Designing a minibinder for a Chloroflexota HEPN domain protein

How can a small protein satisfy backbone hydrogen-bonding groups, aromatic rings and charged side chains all at once? That is the problem posed by this site on the SAV-6107-like HEPN domain-containing protein from unclassified Chloroflexota. The structures and binding effects described here all come from prediction, and none has been measured.

Target sequence: MRDLADAEVAGLSPDRRFLIAYEAALTLATVPLFCAGYETHGAGHHWVTFQLLPHFMGEAISEVATYFESCRTKRNVGTYDRGGEISETEAGELTAEVSDFKTQVENWLRAVHPEYT

Starting binder, 67 residues: NPPPELEDKADDNPDAPVPPGALYLTARTGRGRILRIESLPGMSARAFLEAALEFIPQRRREEAAAQ

A model of the two together, with the target as the first chain:
């Protein structure tokens, strides 16, 4: 059928770039929990994961966690209600925030769990 | 048990009840054991989070306030 768009790195739609960045955000958010010995699973675990993030990384990450939670909600509305409503700006903002968050997680690992670096 | 993709697509309202055992947290201990905290009948994701926070040692006041 198709998925040739998935094989092409350049030229992805804003909707697809937002989804890819959102999945990266969630994956990164699980890292501090995993390093501390915890995993969340099942219905609602995205929300629980973002809520637990400041507990493991400190209150300074709370604004980032809140932003990712708002992105979770927007992803659900976009896929459920109408698709195609993610702007270039929204996709770019999430991608940039995920890049910053990746650096913050790496710095946290170096400081708290250097055995994983 | 609902399919895993329903967990990702569902209207994720943290105050809506979650099926018993459908939301859980595992913890690895220093002795290689895995402990499990799971949702109870009537529990929401918010109530589950509160229970999980009481379980996680960084929230245990006894350990932090040792005399």
């Amino acid at each position: 059928m198709r998925d040739l768009a998935d094989a092409e790195v350049a030229g992805l739609s804003p909707d697809r770039r937002f989804l890819i960045a959102y999945e990266a955000a969630l994956t990164l958010a699980t890292v501090p929990l995993f390093c501390a010995g915890y995993e969340t699973h099942g219905a609602g675990h995205h929300w629980v994961t973002f809520q637990l993030l400041p507990h493991f990384m400190g209150e300074a990450i709370s604004e980032v966690a809140t932003y990712f939670e708002s992105c979770r909600t927007k992803r659900n509305v976009g896929t459920y209600d109408r698709g195609g409503e993610i702007s270039e700006t929204e996709a770019g903002e999430l991608t940039a925030e995920v890049s910053d968050f990746k650096t913050q997680v790496e710095n946290w690992l170096r400081a708290v769990h250097p055995e994983y670096t | 048990n609902p399919p895993p993709e329903l967990e990702d697509k569902a209207d994720d309202n943290p105050d809506a009840p979650v099926p018993p055992g459908a939301l859980y947290l595992t913890a690895r201990t220093g002795r290689g054991r895995i402990l499990r905290i799971e949702s109870l009948p009537g529990m929401s994701a918010r109530a589950f989070l509160e229970a999980a926070l009481e379980f996680i040692p960084q929230r245990r006041r006894e350990e932090a306030a040792a005399q």

At the start, binder residues 22 to 28 pair their backbone with the target's strand and flanking loops, from G37 to A43. The binder's second helix lies across a largely nonpolar target surface that includes Y38, W47, L52 and F56. Every mutation is made in the binder, and each mutant is built on and compared with the incumbent, the best design so far.

1. What follows from R to Q at position 28 and I to W at position 56? Predicted binding is far weaker, and no reliable bound arrangement emerges. In the incumbent, the binder's strand residue R28 contacts target F34 and G37 and forms a salt bridge with E39, while its helix residue I56 rests on target Y38 and F56. Glutamine lacks the charge and tryptophan may be too bulky, but either could be responsible.

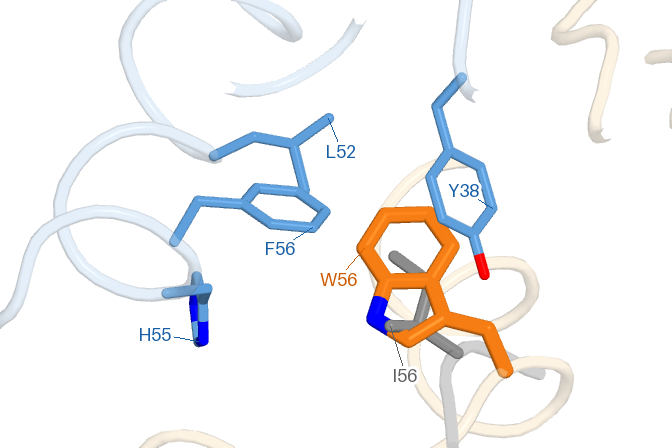
I to W at binder position 56, with the old side chain gray, the new one orange, and target Y38, L52, H55 and F56 blue. The close-ups each come from a single predicted structure, whose polar contacts are dashed; the description keeps to bonds found in a majority of the models.

2. What about A to E at position 16 with A to P at position 45? This mutant is predicted to bind more tightly and becomes the incumbent. Loop position 16 has no lasting target contact in either form. In the second helix, P45 keeps alanine's contact with target W47 and adds G44. Proline's ring plausibly fits well beside the indole, although an indirect contribution from E16 remains possible.

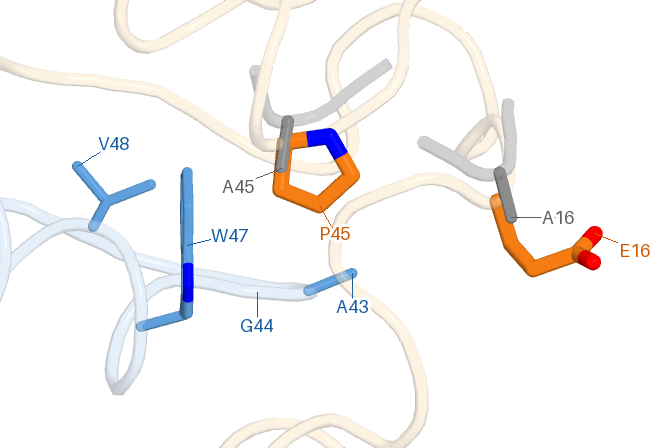
A to P at position 45 and A to E at position 16, with target A43, G44, W47 and V48.

3. Do P to E at position 3 and K to A at position 9 matter? Predicted binding is about the same, so the incumbent stays. Binder K9 only grazes target H46, and neither new loop residue holds a target contact. Binder I56 loses touch with target L52, at no evident net cost.

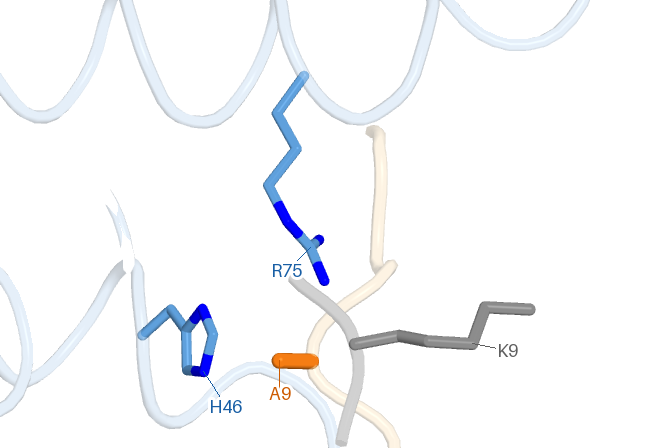
K to A at position 9, with target H46 and R75.

4. How does the binder fare with E to D at position 7 and A to K at position 10? It is about as likely to bind, by the model, and neither mutation is kept. Faint contacts disappear, from binder E7 to target G42 and H45 and from binder A10 to target H46, R72, R75 and N76. Binder F55 also leaves target Y38. These contacts seem to contribute little here.

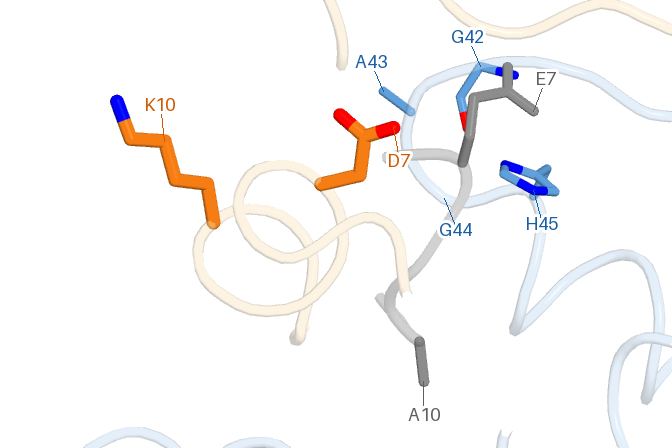
E to D at position 7 and A to K at position 10, with the old binder overlaid on the new pose by target G42 to H45.

5. Suppose K to A at position 9 comes with R to E at position 60? Predicted binding is stronger, and both are carried forward. The backbone of binder A9 now hydrogen-bonds to target N76, and E60, in the second helix, bonds to target Y38 where arginine had no stable partner. Binder R59 also bonds to Y38 and binder L25 reaches target T40, while binder L53 and F55 release target H55 and Y38, respectively. Mutant 3 hints that E60 matters more, but neither mutation is tested alone.

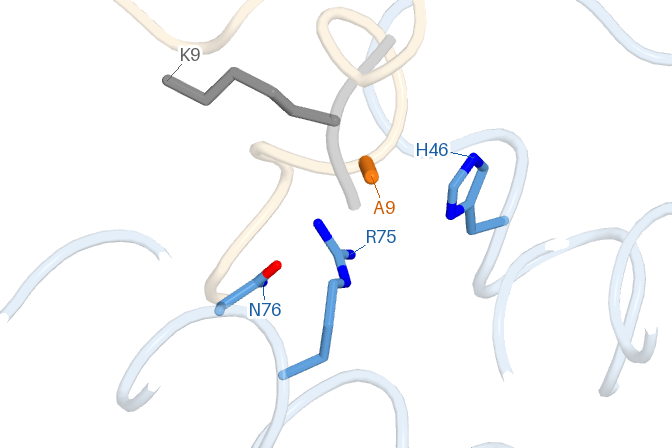
K to A at position 9, with target H46, R75 and N76.

6. What is the effect of D to E at both positions 8 and 12? Predicted binding is essentially unchanged, and the incumbent stands. Position 8, in the first helix, loses its light contact with target G42 to H46. Loop residue 12, previously just brushing target R72 and N76, hydrogen-bonds to R72 through its backbone. Both mutations preserve charge, which may explain the tolerance.

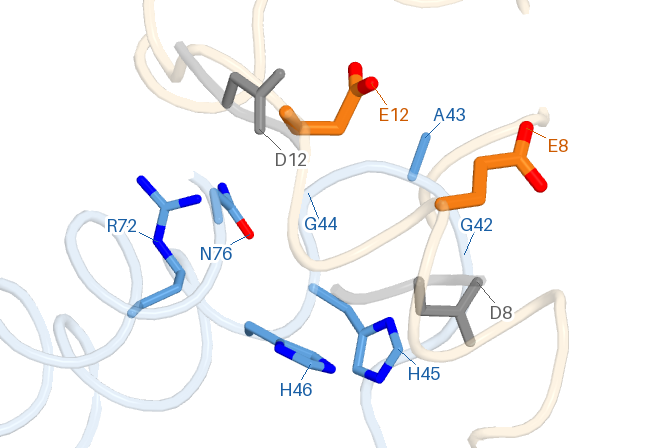
D to E at positions 8 and 12, with target G42 to H46, R72 and N76.

7. Where do P to A at position 14 and L to V at position 25 lead? The mutant is predicted to bind more weakly and is dropped. Loop residue 14 still meets target W47, and strand residue 25 still meets target Y38 and T40. Elsewhere, binder R59 stops packing against Y38 and binder P57 gains target H55. Smaller side chains may fill the space less well, but the contacts offer no clear explanation.

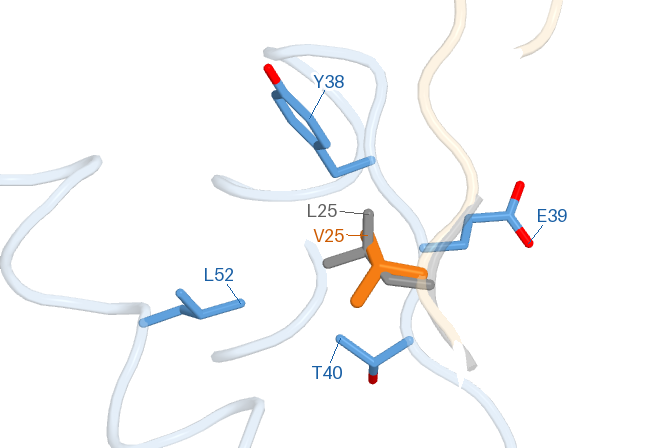
L to V at position 25, with target Y38, E39, T40 and L52.

8. How do A to H at position 22 and R to N at position 28 compare with the incumbent? By the model, this mutant is less likely to bind, so it is set aside. Binder H22 keeps the backbone bond to target A43, and binder N28 the one to target G37. However, N28 loses arginine's packing, its hydrogen bond to the target's F34 backbone and its salt bridge with E39. That points to the short, neutral asparagine as the likelier cause.

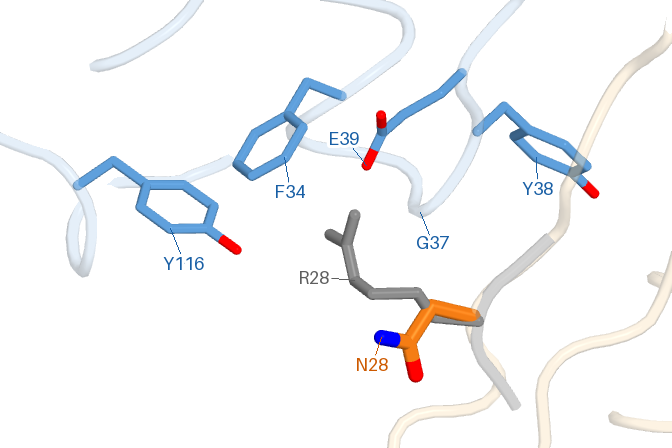
R to N at position 28, with target F34, G37, Y38, E39 and Y116.

9. What comes of D to H at position 11 and R to E at position 46? Predicted binding holds roughly level, and neither is adopted. Loop residue 11 trades a glancing contact with target N76 for packing against A43. Helix residue 46 stays on target W47 despite the charge reversal, suggesting that its carbon stem matters more than its charged tip.

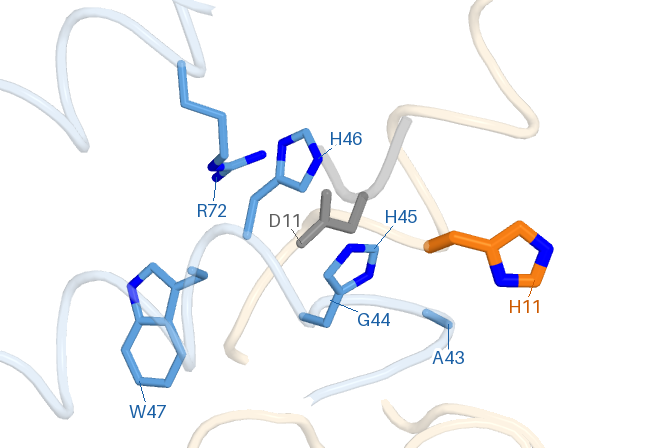
D to H at position 11, with target A43 to W47 and R72.

10. What happens with L to W at position 6 and L to D at position 49? Predicted binding is weaker, leaving the incumbent in place. Position 6 has no persistent target contact before or after. Binder L49 lies against target W47, Q51 and L52, and aspartate loses L52, although binder L53 regains target H55. A short carboxylate is probably costly to strip of water in this greasy patch.

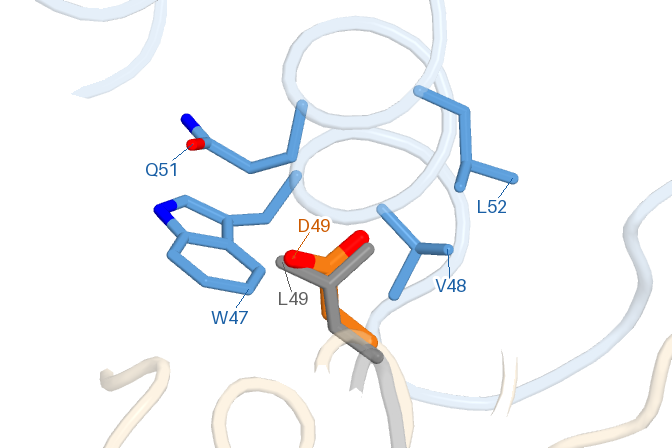
L to D at position 49, with target W47, V48, Q51 and L52.

11. And L to A at position 25 with P to R at position 45? The mutant is predicted to bind much more weakly and is discarded. Binder A25 keeps target T40 but no longer reaches Y38. Binder R45 stays on target W47 but brings positive charge near target R72. Binder V18, R28 and R46 also lose packing against target A43, F34 and W47, respectively. Poorer packing and repulsion may both contribute.

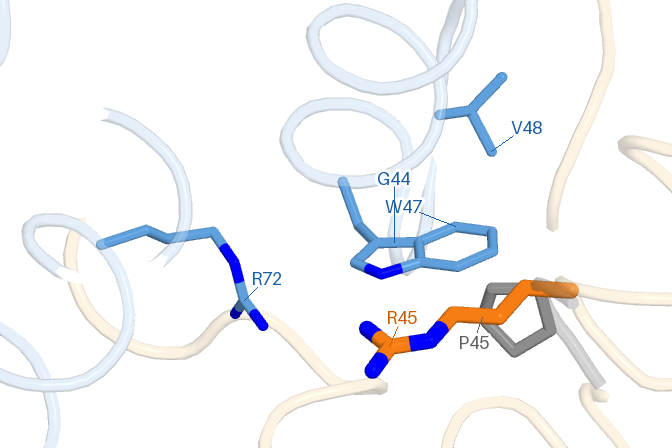
P to R at position 45, with target G44, W47, V48 and R72.

12. How does the model respond to D to Y at position 11 and E to W at position 60? It finds the mutant far less likely to bind, and the incumbent remains. Binder Y11 settles on target A43, while binder W60 exchanges the hydrogen bond to target Y38 for contact with F56. Binder D8 gains target H46, but on the binder's strand L25 loses target T40 and R28 loses target F34. The added contacts apparently cannot offset a disturbed strand.

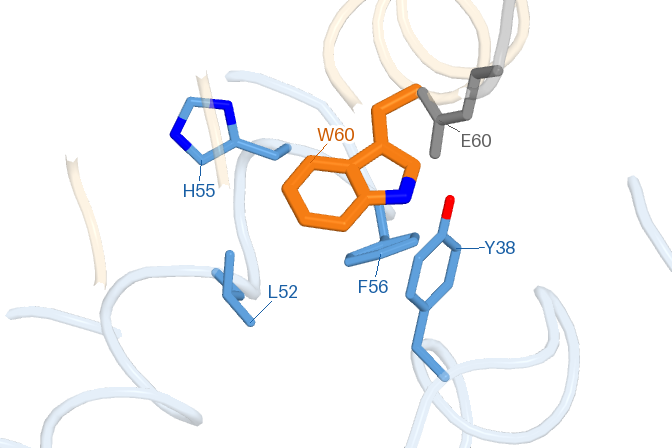
E to W at position 60, with the old binder overlaid on the new pose by target Y38, L52, H55 and F56.

13. What do L to P at position 6 and L to F at position 23 bring? Predicted binding is far weaker, so neither is retained. Strand residue L23 contacts target A43, H45 and V48, whereas phenylalanine lies on G42 and A43. Binder V18, L25 and R28 all lose some packing. The ring may displace the strand, or P6, though it makes no regular target contact, may disrupt the first helix.

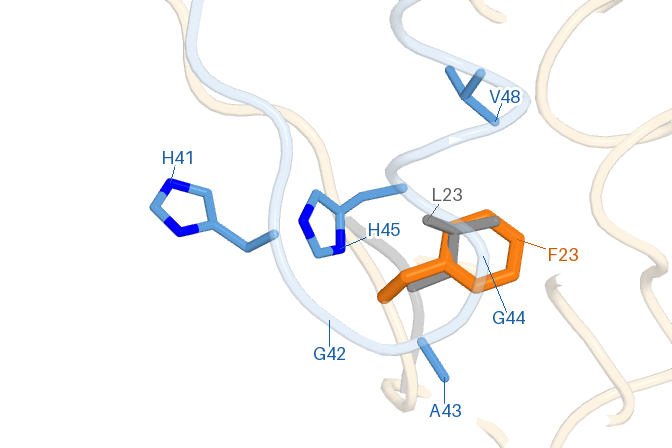
L to F at position 23, with target H41 to H45 and V48.

14. What do L to A at position 23 and R to V at position 59 do? The mutant is more likely to bind, by the model, and takes over as incumbent. Binder A23 only skims target H41 and A43, helix residue V59 gives up arginine's hydrogen bond and close packing with target Y38, and binder F48 leaves target V48. Meanwhile, binder A9 gains target H45, and the backbone of binder A10 bonds to target R72 and N76. Removing bulk may let that loop settle closer, though neither mutation can be credited alone.

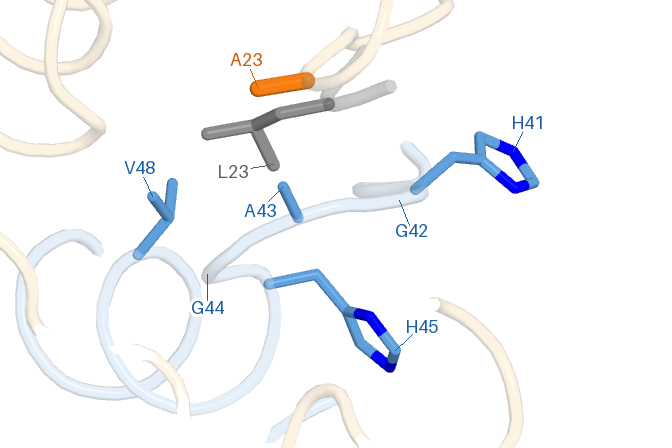
L to A at position 23, with target H41 to H45 and V48.

15. How do V to E at position 18 and I to Y at position 56 fare? Predicted binding is much weaker, with no dependable placement on the target, and the pair is dropped. The incumbent's loop residue V18 touches target A43, and its I56 nestles among target Y38, L52, H55 and F56. As in mutant 1, an aromatic at 56 may crowd that patch, but the new charge at 18 could also be responsible.

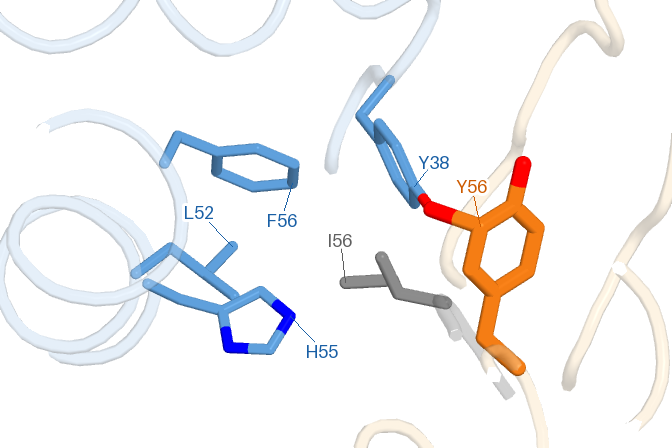
I to Y at position 56, with target Y38, L52, H55 and F56.

16. What results from P to V at position 14 and E to I at position 60? This mutant is predicted to bind far more weakly and is not kept. Binder V14 retains target W47, and I60 presses on target H55 and F56, which E60 by now only brushes, as it does Y38. Yet binder R28 loses its packing with target F34 and its salt bridge with E39, and binder L53 loses target L52. As in mutant 12, a hydrophobic residue at 60 may draw the binder out of position.

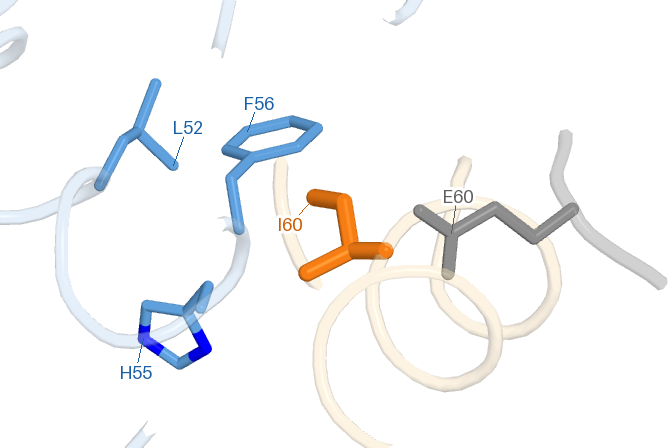
E to I at position 60, with the old binder overlaid on the new pose by target L52, H55 and F56.

The best design overall is mutant 14, which carries A9, E16, A23, P45, V59 and E60 and is predicted to bind far more tightly than the start.

Final sequence: NPPPELEDAADDNPDEPVPPGAAYLTARTGRGRILRIESLPGMSPRAFLEAALEFIPQVEREEAAAQ

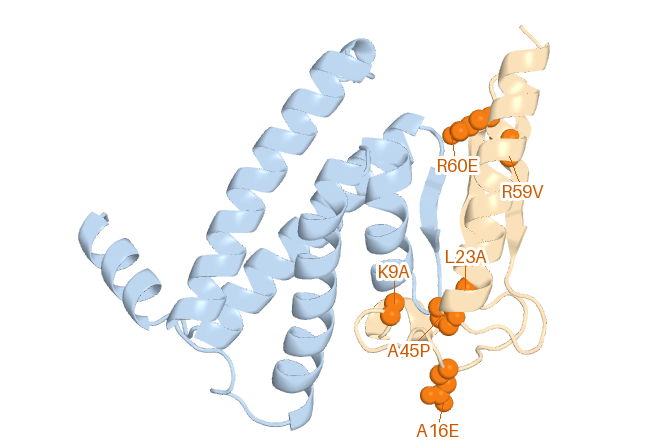
The final complex, with the target pale blue, the binder pale orange and the side chains that differ from the start as orange spheres.

The predictions favor a binder whose backbone at positions 22, 24, 26 and 28 pairs with target A43, H41, E39 and G37. Along that strand, they prefer leucine at 25 against target Y38 and arginine at 28 reaching target F34 and E39. On the helix, they favor proline at 45 beside target W47 and aliphatic side chains at 49, 53 and 56 around target L52. Alanines at 9 and 23 and glutamate at 60 accompany the predicted gains, as do loop backbone bonds to target R72 and N76.

Because the mutations come in pairs, the cautions are inferences. The predictions argue against aromatics at binder positions 23 and 56, shorter side chains at 25 and 28, positive charge at 45, a carboxylate at 49 and hydrophobic residues at 60. They also disfavor new contacts that come at the expense of binder R28's hold on the target.